A lysine in a loop gives this site much of its character: it sits beside an aspartate on a surface otherwise crowded with lysines and arginines. The target is the HNH nuclease domain-containing protein from a Leptospiraceae bacterium, and the binder is a small helical protein of 94 residues. All the structures and binding effects described here are computed by models, and none of them is an experimental finding.

Target sequence: MKKIKLSRGKVAKVDDQDFPLLSEYKWYINENAERTKLYAMRSRLKEEEGKFPGTKVYMHRFIMKVKDKSVAVKHKNGDTLDNRRANLVIVKRKITKK

Starting binder sequence: SINEMLENEEVRKIIVDITVDKLLKMSDKEIKEFLQDFLEDINSSKFVIELLRKLVEKKPDIPLEIVYVFIGHAEDNFSDKTVEELEKILESLQ

Predicted starting complex, target first:
């Protein structure tokens, strides 16, 4: 387990295997005002335009390689700064024709 | 900013209607792509609920994949109650 420094003196927990790639970027805290959740997040780079939807790249989604916003990545233990893969789950949606 | 405009109920209803009218002119693929970018900047849970409600009303054949773009945005950004409201809209389609 490694720690990635974020803004505001916070850290994200990550696996050793993910630490080198994640360390190539500067990561920040993102807080949702309606929910008191903190996410590790960075701005999408200019050269990443067309590779990621939107302008924000969330660390947990980056680790799990989930770009499609109809697919969720959730934190099993509820700690949204614990981005170890064992704590991350890709939520499959039931797509049912009507 | 768009988020300041969305605090006003009358303005929010106008923006919902304009947005839905725009989406109804797009293919399903274009709608999904547009929404994945557009919703990222939206901080108003009321707008997200109202937009989905109106969109489903006007486009009852909407792919559920598109509905899940709304739900996913709310899961990341809004309260559990907002997610529940969007899930009720999803349930109404099934």
């Amino acid at each position: 387990m490694k720690k990635i420094k974020l803004s505001r003196g916070k850290v994200a927990k990550v696996d050793d295997q993910d630490f080198p790639l994640l360390s190539e970027y500067k990561w920040y805290i993102n807080e949702n005002a309606e929910r008191t959740k903190l996410y590790a997040m960075r701005s999408r780079l200019k050269e990443e335009e067309g590779k990621f939807p939107g302008t924000k790249v969330y660390m947990h989604r980056f680790i799990m390689k989930v770009k499609d916003k109809s697919v969720a990545v959730k934190h099993k233990n509820g700690d949204t700064l614990d981005n170890r893969r064992a704590n991350l789950v890709i939520v499959k949606r039931k797509i049912t024709k009507k | 900013s768009i988020n300041e405009m969305l605090e006003n109920e009358e303005v929010r209803k106008i923006i919902v209607d304009i947005t839905v009218d725009k989406l109804l002119k797009m293919s399903d693929k274009e709608i999904k792509e547009f929404l994945q970018d557009f919703l990222e900047d939206i901080n108003s849970s009321k707008f997200v609920i109202e937009l989905l409600r109106k969109l489903v009303e006007k486009k009852p054949d909407i792919p559920l994949e598109i509905v899940y773009v709304f739900i996913g945005h709310a899961e990341d950004n809004f309260s559990d109650k907002t997610v529940e409201e969007l899930e009720k809209i999803l349930e109404s389609l099934q």

The lysine is the target's K69, and its neighbour is D68. In the starting model, helix 3 of the binder covers this loop: K32 pairs with D68, Q36 and E40 hold K69, and D37 and E40 reach the nearby stretch G54 to K56. Helix 5 lies across the target's S70, K74 and R93 and its tail end, I95 and T96, through L64, Y68, V69 and E75. At the far end of helix 5, D76 and F78 meet the target's N32 and E34. Each candidate below is compared with the parent sequence, meaning the best design so far.

**Candidate 1: Q36E**

The mutation is on helix 3. In the parent sequence, Q36 lies against the target's P53 and K69, and it hydrogen-bonds to K69 through both its backbone and its side chain. With glutamate there, the modelled interaction gets weaker, and the parent sequence stays. E36 still rests on P53 and K69 and its side chain still bonds to K69's backbone, but its own backbone bond is gone. It also brings a negative charge close to the target's D68, and that repulsion is the likely cost.

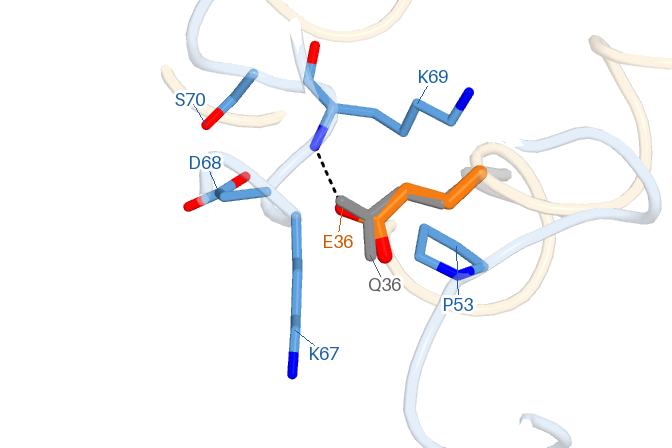
Close-up of Q36E beside the target's P53, K69 and D68, with the old side chain in gray, the new one in orange and the target's residues in blue. In every panel, a dashed line is a polar contact in that particular model; the text counts only contacts that most of the models share.

**Candidate 2: Q36D + D80Q + L93Q**

The same helix 3 position now takes a shorter acid, joined by two mutations on helix 6. There D80 has no steady partner on the target, and L93 makes only slight contact with the target's K98. Predicted affinity is much lower, so the parent sequence is kept. D36 keeps its packing and its backbone bond to K69 but loses the side-chain bond, perhaps because aspartate is shorter. Q80 and Q93 find no steady contact, while the binder's D41 gains a salt bridge with K56. These modest changes do not fully explain so large a drop.

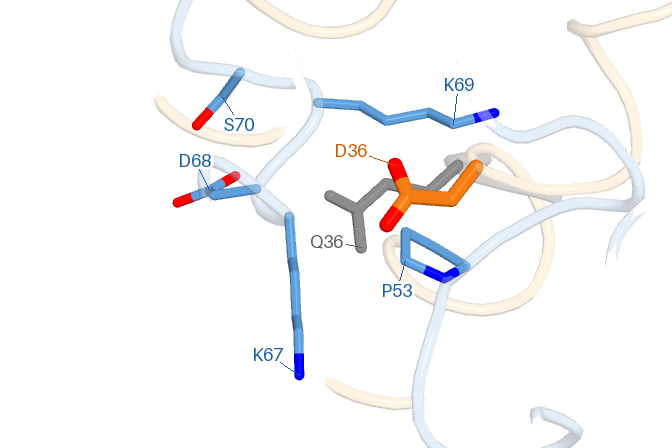
Close-up of Q36D near the target's P53, D68 and K69.

**Candidate 3: Y68E + S79W**

Y68, in the middle of helix 5, lies over the target's S70 and R93. S79, in the loop after that helix, only brushes the target's E34. The modelled interface deteriorates badly with this pair, and the parent sequence carries on. The model does not settle on a placement for the altered binder, so no new contacts can be read. Glutamate lacks tyrosine's aromatic ring, which may matter at Y68, but the two mutations are not separated.

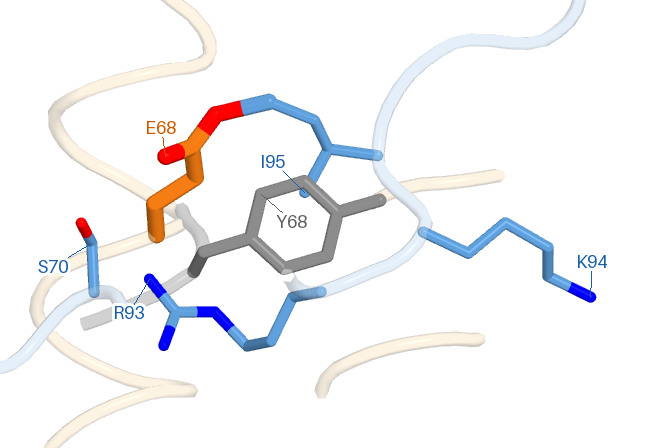
Close-up of Y68E near the target's S70, R93, K94 and I95.

**Candidate 4: Q36P + S45H + E75M**

Three mutations fall on three helices. Q36 holds K69 as before, S45 on helix 4 hydrogen-bonds to the target's E34, and E75 on helix 5 forms salt bridges with the target's K74 and R93. Together the replacements are computed to be strongly unfavorable, and the parent sequence is unchanged. Again the binder has no reliable placement. Methionine carries no charge to offer K74 and R93, a plausible part of the loss, though the share of each mutation is unknown.

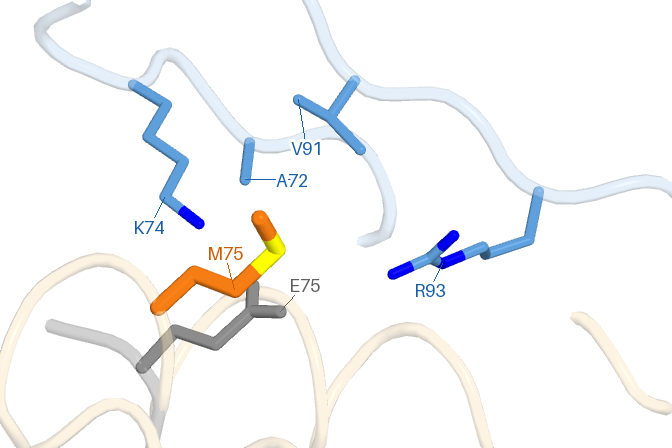
Close-up of E75M near the target's K74 and R93.

**Candidate 5: L64E + D76E**

Both mutations are on helix 5. L64, near its start, packs against the target's I95 and T96; D76, near its end, bonds through its backbone to the target's N32. Predicted affinity increases, and this candidate becomes the parent sequence. E64 keeps the packing and adds side-chain hydrogen bonds to T96 and to the backbone of T96 and K97. E76 now rests on Y39, while Y68 reaches I95 and Q94 reaches T96. A polar, negative side chain probably suits this lysine-rich tail better than leucine does, though D76E may contribute too.

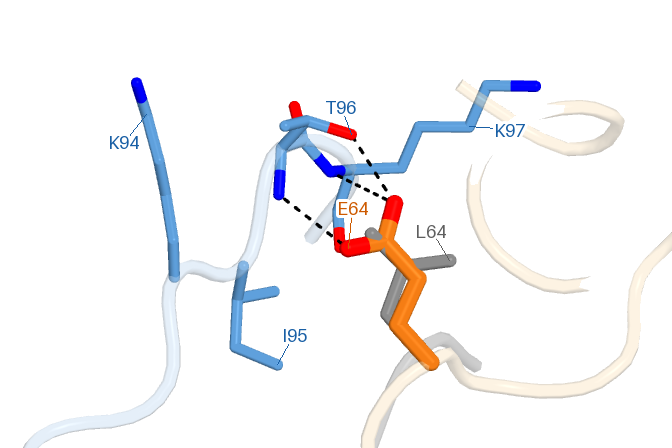
Close-up of L64E near the target's I95, T96 and K97.

**Candidate 6: Q36M + D37N + E40R**

This candidate changes three neighbours on helix 3. In the parent sequence, Q36 holds K69, D37 bonds to the backbone of G54, and E40 lies along G54, T55 and K56, bonds to the backbone of T55 and K56, and pairs with K69. The modelled interaction gets far weaker, and the parent sequence remains. No dependable placement emerges. Arginine in place of E40 would set positive charge against K69, a likely problem, but the three effects cannot be told apart.

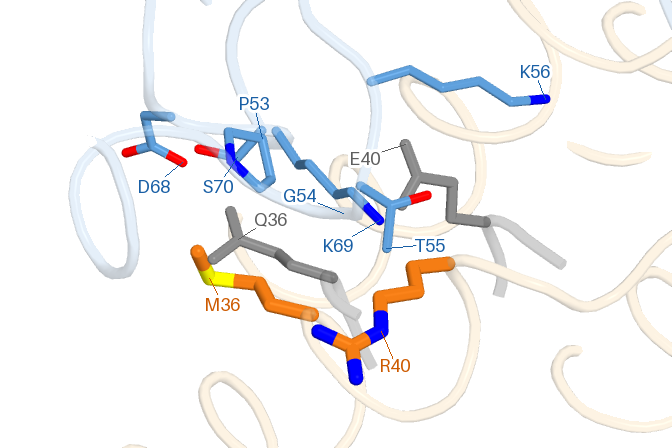
Close-up of E40R and Q36M near the target's P53, G54, T55, K56 and K69.

**Candidate 7: N77D**

A single mutation near the end of helix 5 replaces N77, whose backbone bonds to the target's N32. The modelled interface improves, and N77D joins the parent sequence. D77 now bonds through its side chain to the backbone of A33, and its own backbone pairs with that of E34. E76 gains a backbone bond to Y39, while S45 loses its bond to E34. The added negative charge may also suit a largely basic site.

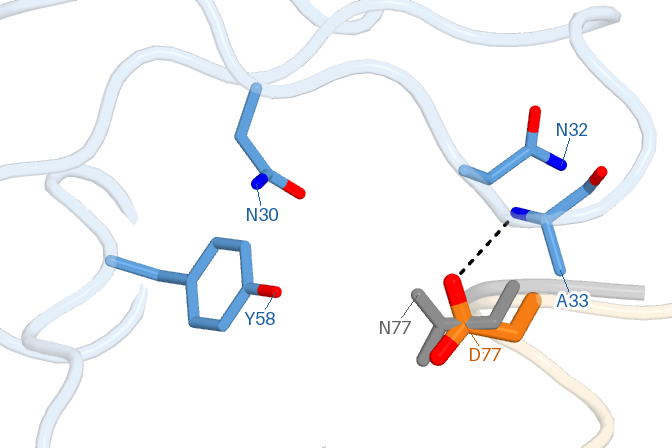
Close-up of N77D near the target's N32, A33 and Y58.

**Candidate 8: E64P + Y68I**

Here are two mutations on the face of helix 5 that meets the target's tail. E64 packs on I95 and T96 and bonds to T96 and K97; Y68 covers S70, R93, K94 and I95 and bonds to K94's backbone. The change is computed to be highly unfavorable, leaving the parent sequence in place. P64 touches only I95, and I68 only S70 and R93. Helix 3 shifts as well, with Q36 losing its backbone bond to K69 and E40 its bonds to T55. Neither proline nor isoleucine has a polar side-chain group to replace the lost bonds.

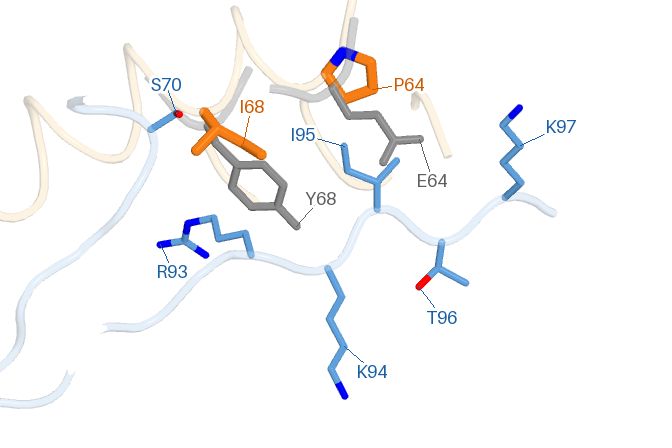
Close-up of Y68I and E64P near the target's S70, R93, K94, I95, T96 and K97.

**Candidate 9: V69H + D77N**

V69, on helix 5, packs on the target's S70. D77 bonds to A33 and E34, and this candidate returns it to asparagine. Predicted affinity falls a long way, and the parent sequence holds. The binder's H69 moves onto the target's K69, and N77 makes only glancing contact with N32 and Y58. On helix 3, K32 loses D68 and Q36 loses both hydrogen bonds to K69. Histidine is bulkier and more polar than valine, which may disturb the fit, but the loss belongs to the pair.

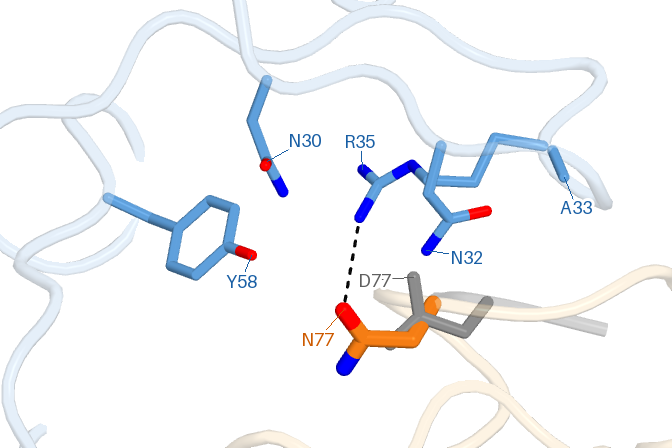
Close-up of D77N near the target's N32, A33 and Y58.

**Candidate 10: Q36I + Y68R + E76F**

The three parent residues are Q36, holding K69; Y68, spread over S70, R93, K94 and I95; and E76, whose backbone bonds to N32 and Y39. With all three replaced, the modelled interface deteriorates severely, and the parent sequence is retained. The model finds no trustworthy placement. Arginine at 68 would put positive charge near R93 and K94, a likely source of repulsion, although the other two mutations could also be to blame.

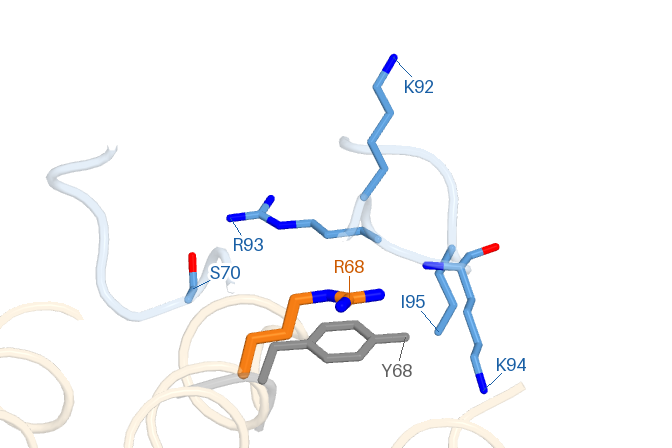
Close-up of Y68R near the target's S70, R93, K94 and I95.

**Candidate 11: E65D**

E65, on helix 5, sits with its negative charge close to the target's D68, an awkward pairing. Shortening it to aspartate leaves predicted affinity about the same, and the parent sequence is not replaced. D65 lightly touches S70 and I95 and no longer crowds D68. Any relief from the shorter side chain seems too small to matter.

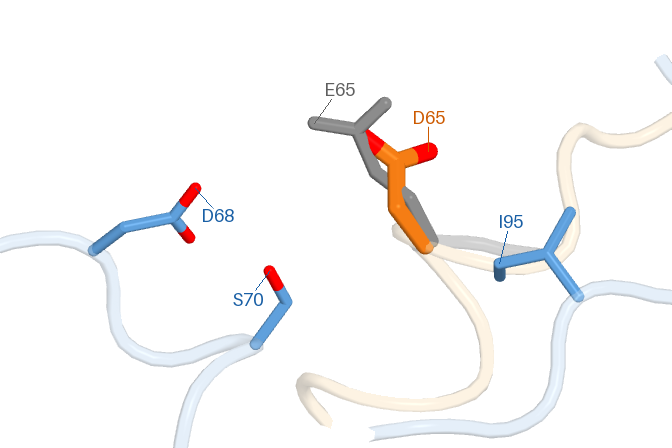
Close-up of E65D near the target's D68, S70 and I95.

**Candidate 12: E64D + F78L + S92E**

E64 packs on I95 and T96 and bonds to T96 and K97. F78, at the end of helix 5, rests on A33 and E34, and S92 on helix 6 has no steady contact. Predicted affinity is higher with the three mutations, which pass into the parent sequence. D64 also packs on K97 and pairs with it backbone to backbone, while P60 and P63 gain contacts with K97 and K98. L78 bonds through its backbone to N32, and E92 still touches nothing steadily. D77 gives up its bonds to A33 and E34. The shorter acid still offers negative charge to the basic tail, but the gain cannot be assigned to it alone.

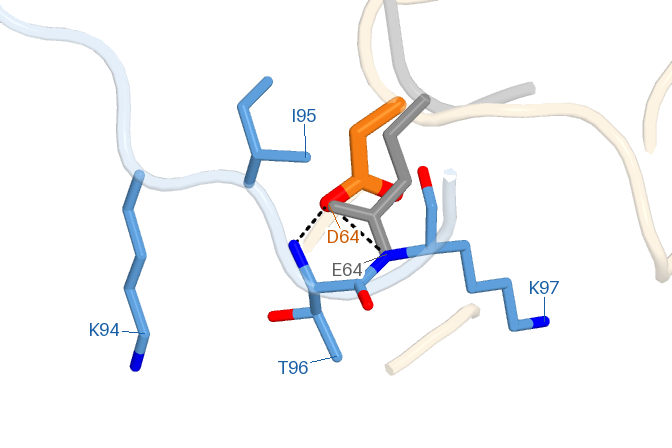
Close-up of E64D near the target's I95, T96 and K97.

**Candidate 13: N43M + Y68Q + E76T**

N43, in a loop, packs on A33. Y68 covers S70, R93, K94 and I95, and E76 now rests on Y39, bonds to H60 and pairs with R61. The modelled interaction gets weaker, and the parent sequence stands. M43 keeps its packing on A33, but Q68 reaches only S70 and R93, and T76 touches Y39 and Y58 without H60 or R61. D64 also loses its bonds to K97's backbone. Threonine's lack of charge explains the lost salt bridge, but not necessarily the whole decline.

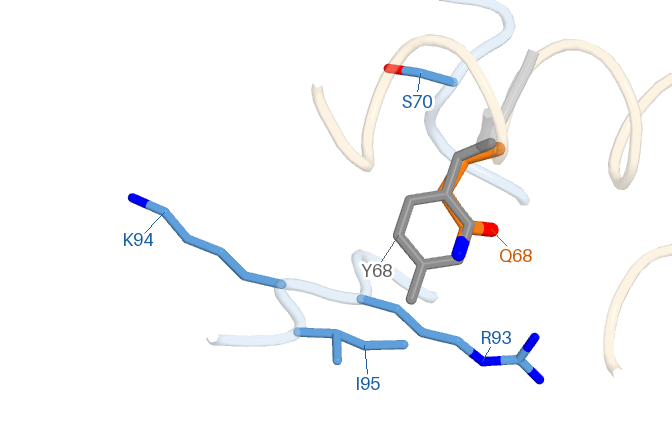
Close-up of Y68Q near the target's S70, R93, K94 and I95.

**Candidate 14: K32D + E40R + E65Y**

Two mutations here reverse a charge: K32 pairs with D68, and E40 with K69. The third replaces E65, which sits close to D68. Predicted affinity decreases sharply, and the parent sequence is untouched. D32 now faces D68 with like charge, R40 keeps only packing on P53 and G54, and Y65 makes slight contact with S70 and I95. Q36 turns towards D68 and loses its backbone bond to K69. Reversing charges that were matched is the likeliest reason.

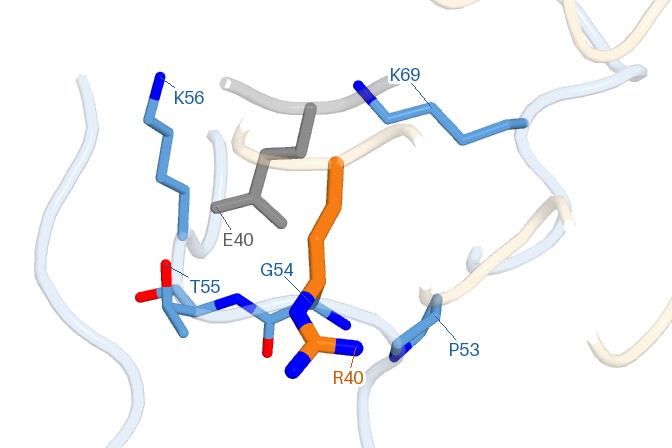
Close-up of E40R near the target's P53, G54, T55, K56 and K69.

**Candidate 15: E65Y + E75R**

E65 again becomes tyrosine, this time alongside E75, which pairs with K74 and R93 and bonds through its backbone to K37. This is computed to be very unfavorable, so the parent sequence goes forward unaltered. The model cannot place the binder with any confidence. Arginine at 75 would meet K74 and R93 with like charge, a probable cause, though E65Y is not ruled out.

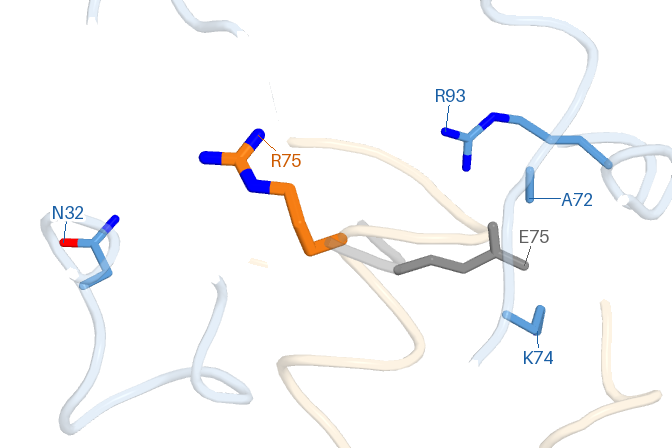
Close-up of E75R near the target's K74 and R93.

**Candidate 16: D37E + I62L + L78A**

D37 bonds to G54's backbone, I62 grazes K97 from a loop, and L78 bonds through its backbone to N32. With these replaced, the modelled interface deteriorates, and the parent sequence is not displaced. E37 packs on G54 without the hydrogen bond, L62 behaves like I62, and A78's backbone pairs with T36 instead. N43, E75 and D77 each lose a contact. Alanine's smaller side chain may loosen this end of the helix, but D37E could matter as much.

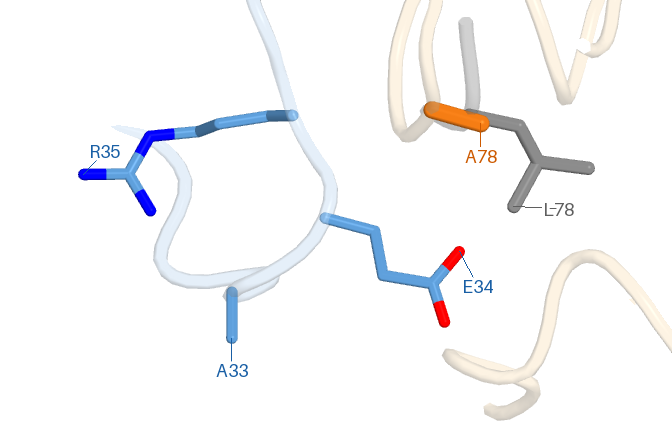
Close-up of L78A near the target's A33 and E34.

**The best design**

The best overall is the parent sequence set by candidate 12. It differs from the start by L64D, D76E, N77D, F78L and S92E, and its predicted affinity is much higher than the starting design's.

Final binder sequence: SINEMLENEEVRKIIVDITVDKLLKMSDKEIKEFLQDFLEDINSSKFVIELLRKLVEKKPDIPDEIVYVFIGHAEEDLSDKTVEELEKILEELQ

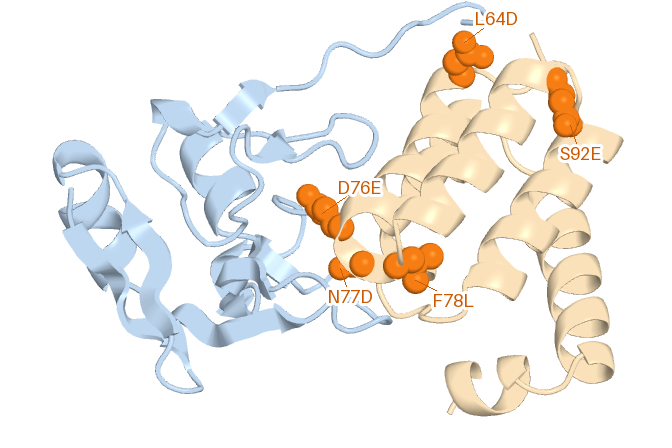
The whole final complex, with the target in pale blue, the binder in pale orange and the side chains that differ from the start as orange spheres.

**What this target wants from a binder**

The predictions favor matching charge to a mostly basic surface while respecting its few acids. On helix 3, keep glutamine at 36: glutamate alone is worse, and aspartate, proline, methionine and isoleucine all appear in candidates that fare far worse. Keep lysine at 32 for D68, aspartate at 37 for G54, and glutamate at 40 for K69 and its neighbours. Arginine at 40 sits in two heavy losses, though never alone.

On helix 5, position 64 favors an acid facing T96 and K97, and position 75 an acid facing K74 and R93. Position 68 favors tyrosine: glutamate, isoleucine, arginine and glutamine all accompany losses, but always with other mutations. Valine at 69 is best left alone on present evidence. At 76, glutamate can reach H60 and R61. At 77, aspartate has the clearest support, since it helps as a single mutation. Leucine at 78 is reasonable but not isolated. Position 65 tolerates either acid, while tyrosine there appears only in poor company.

Above all, avoid positive side chains facing K69, K74 or R93, and negative ones pressed against D68. Position 92 touches nothing steadily, so the contacts give no reason to prefer one residue there.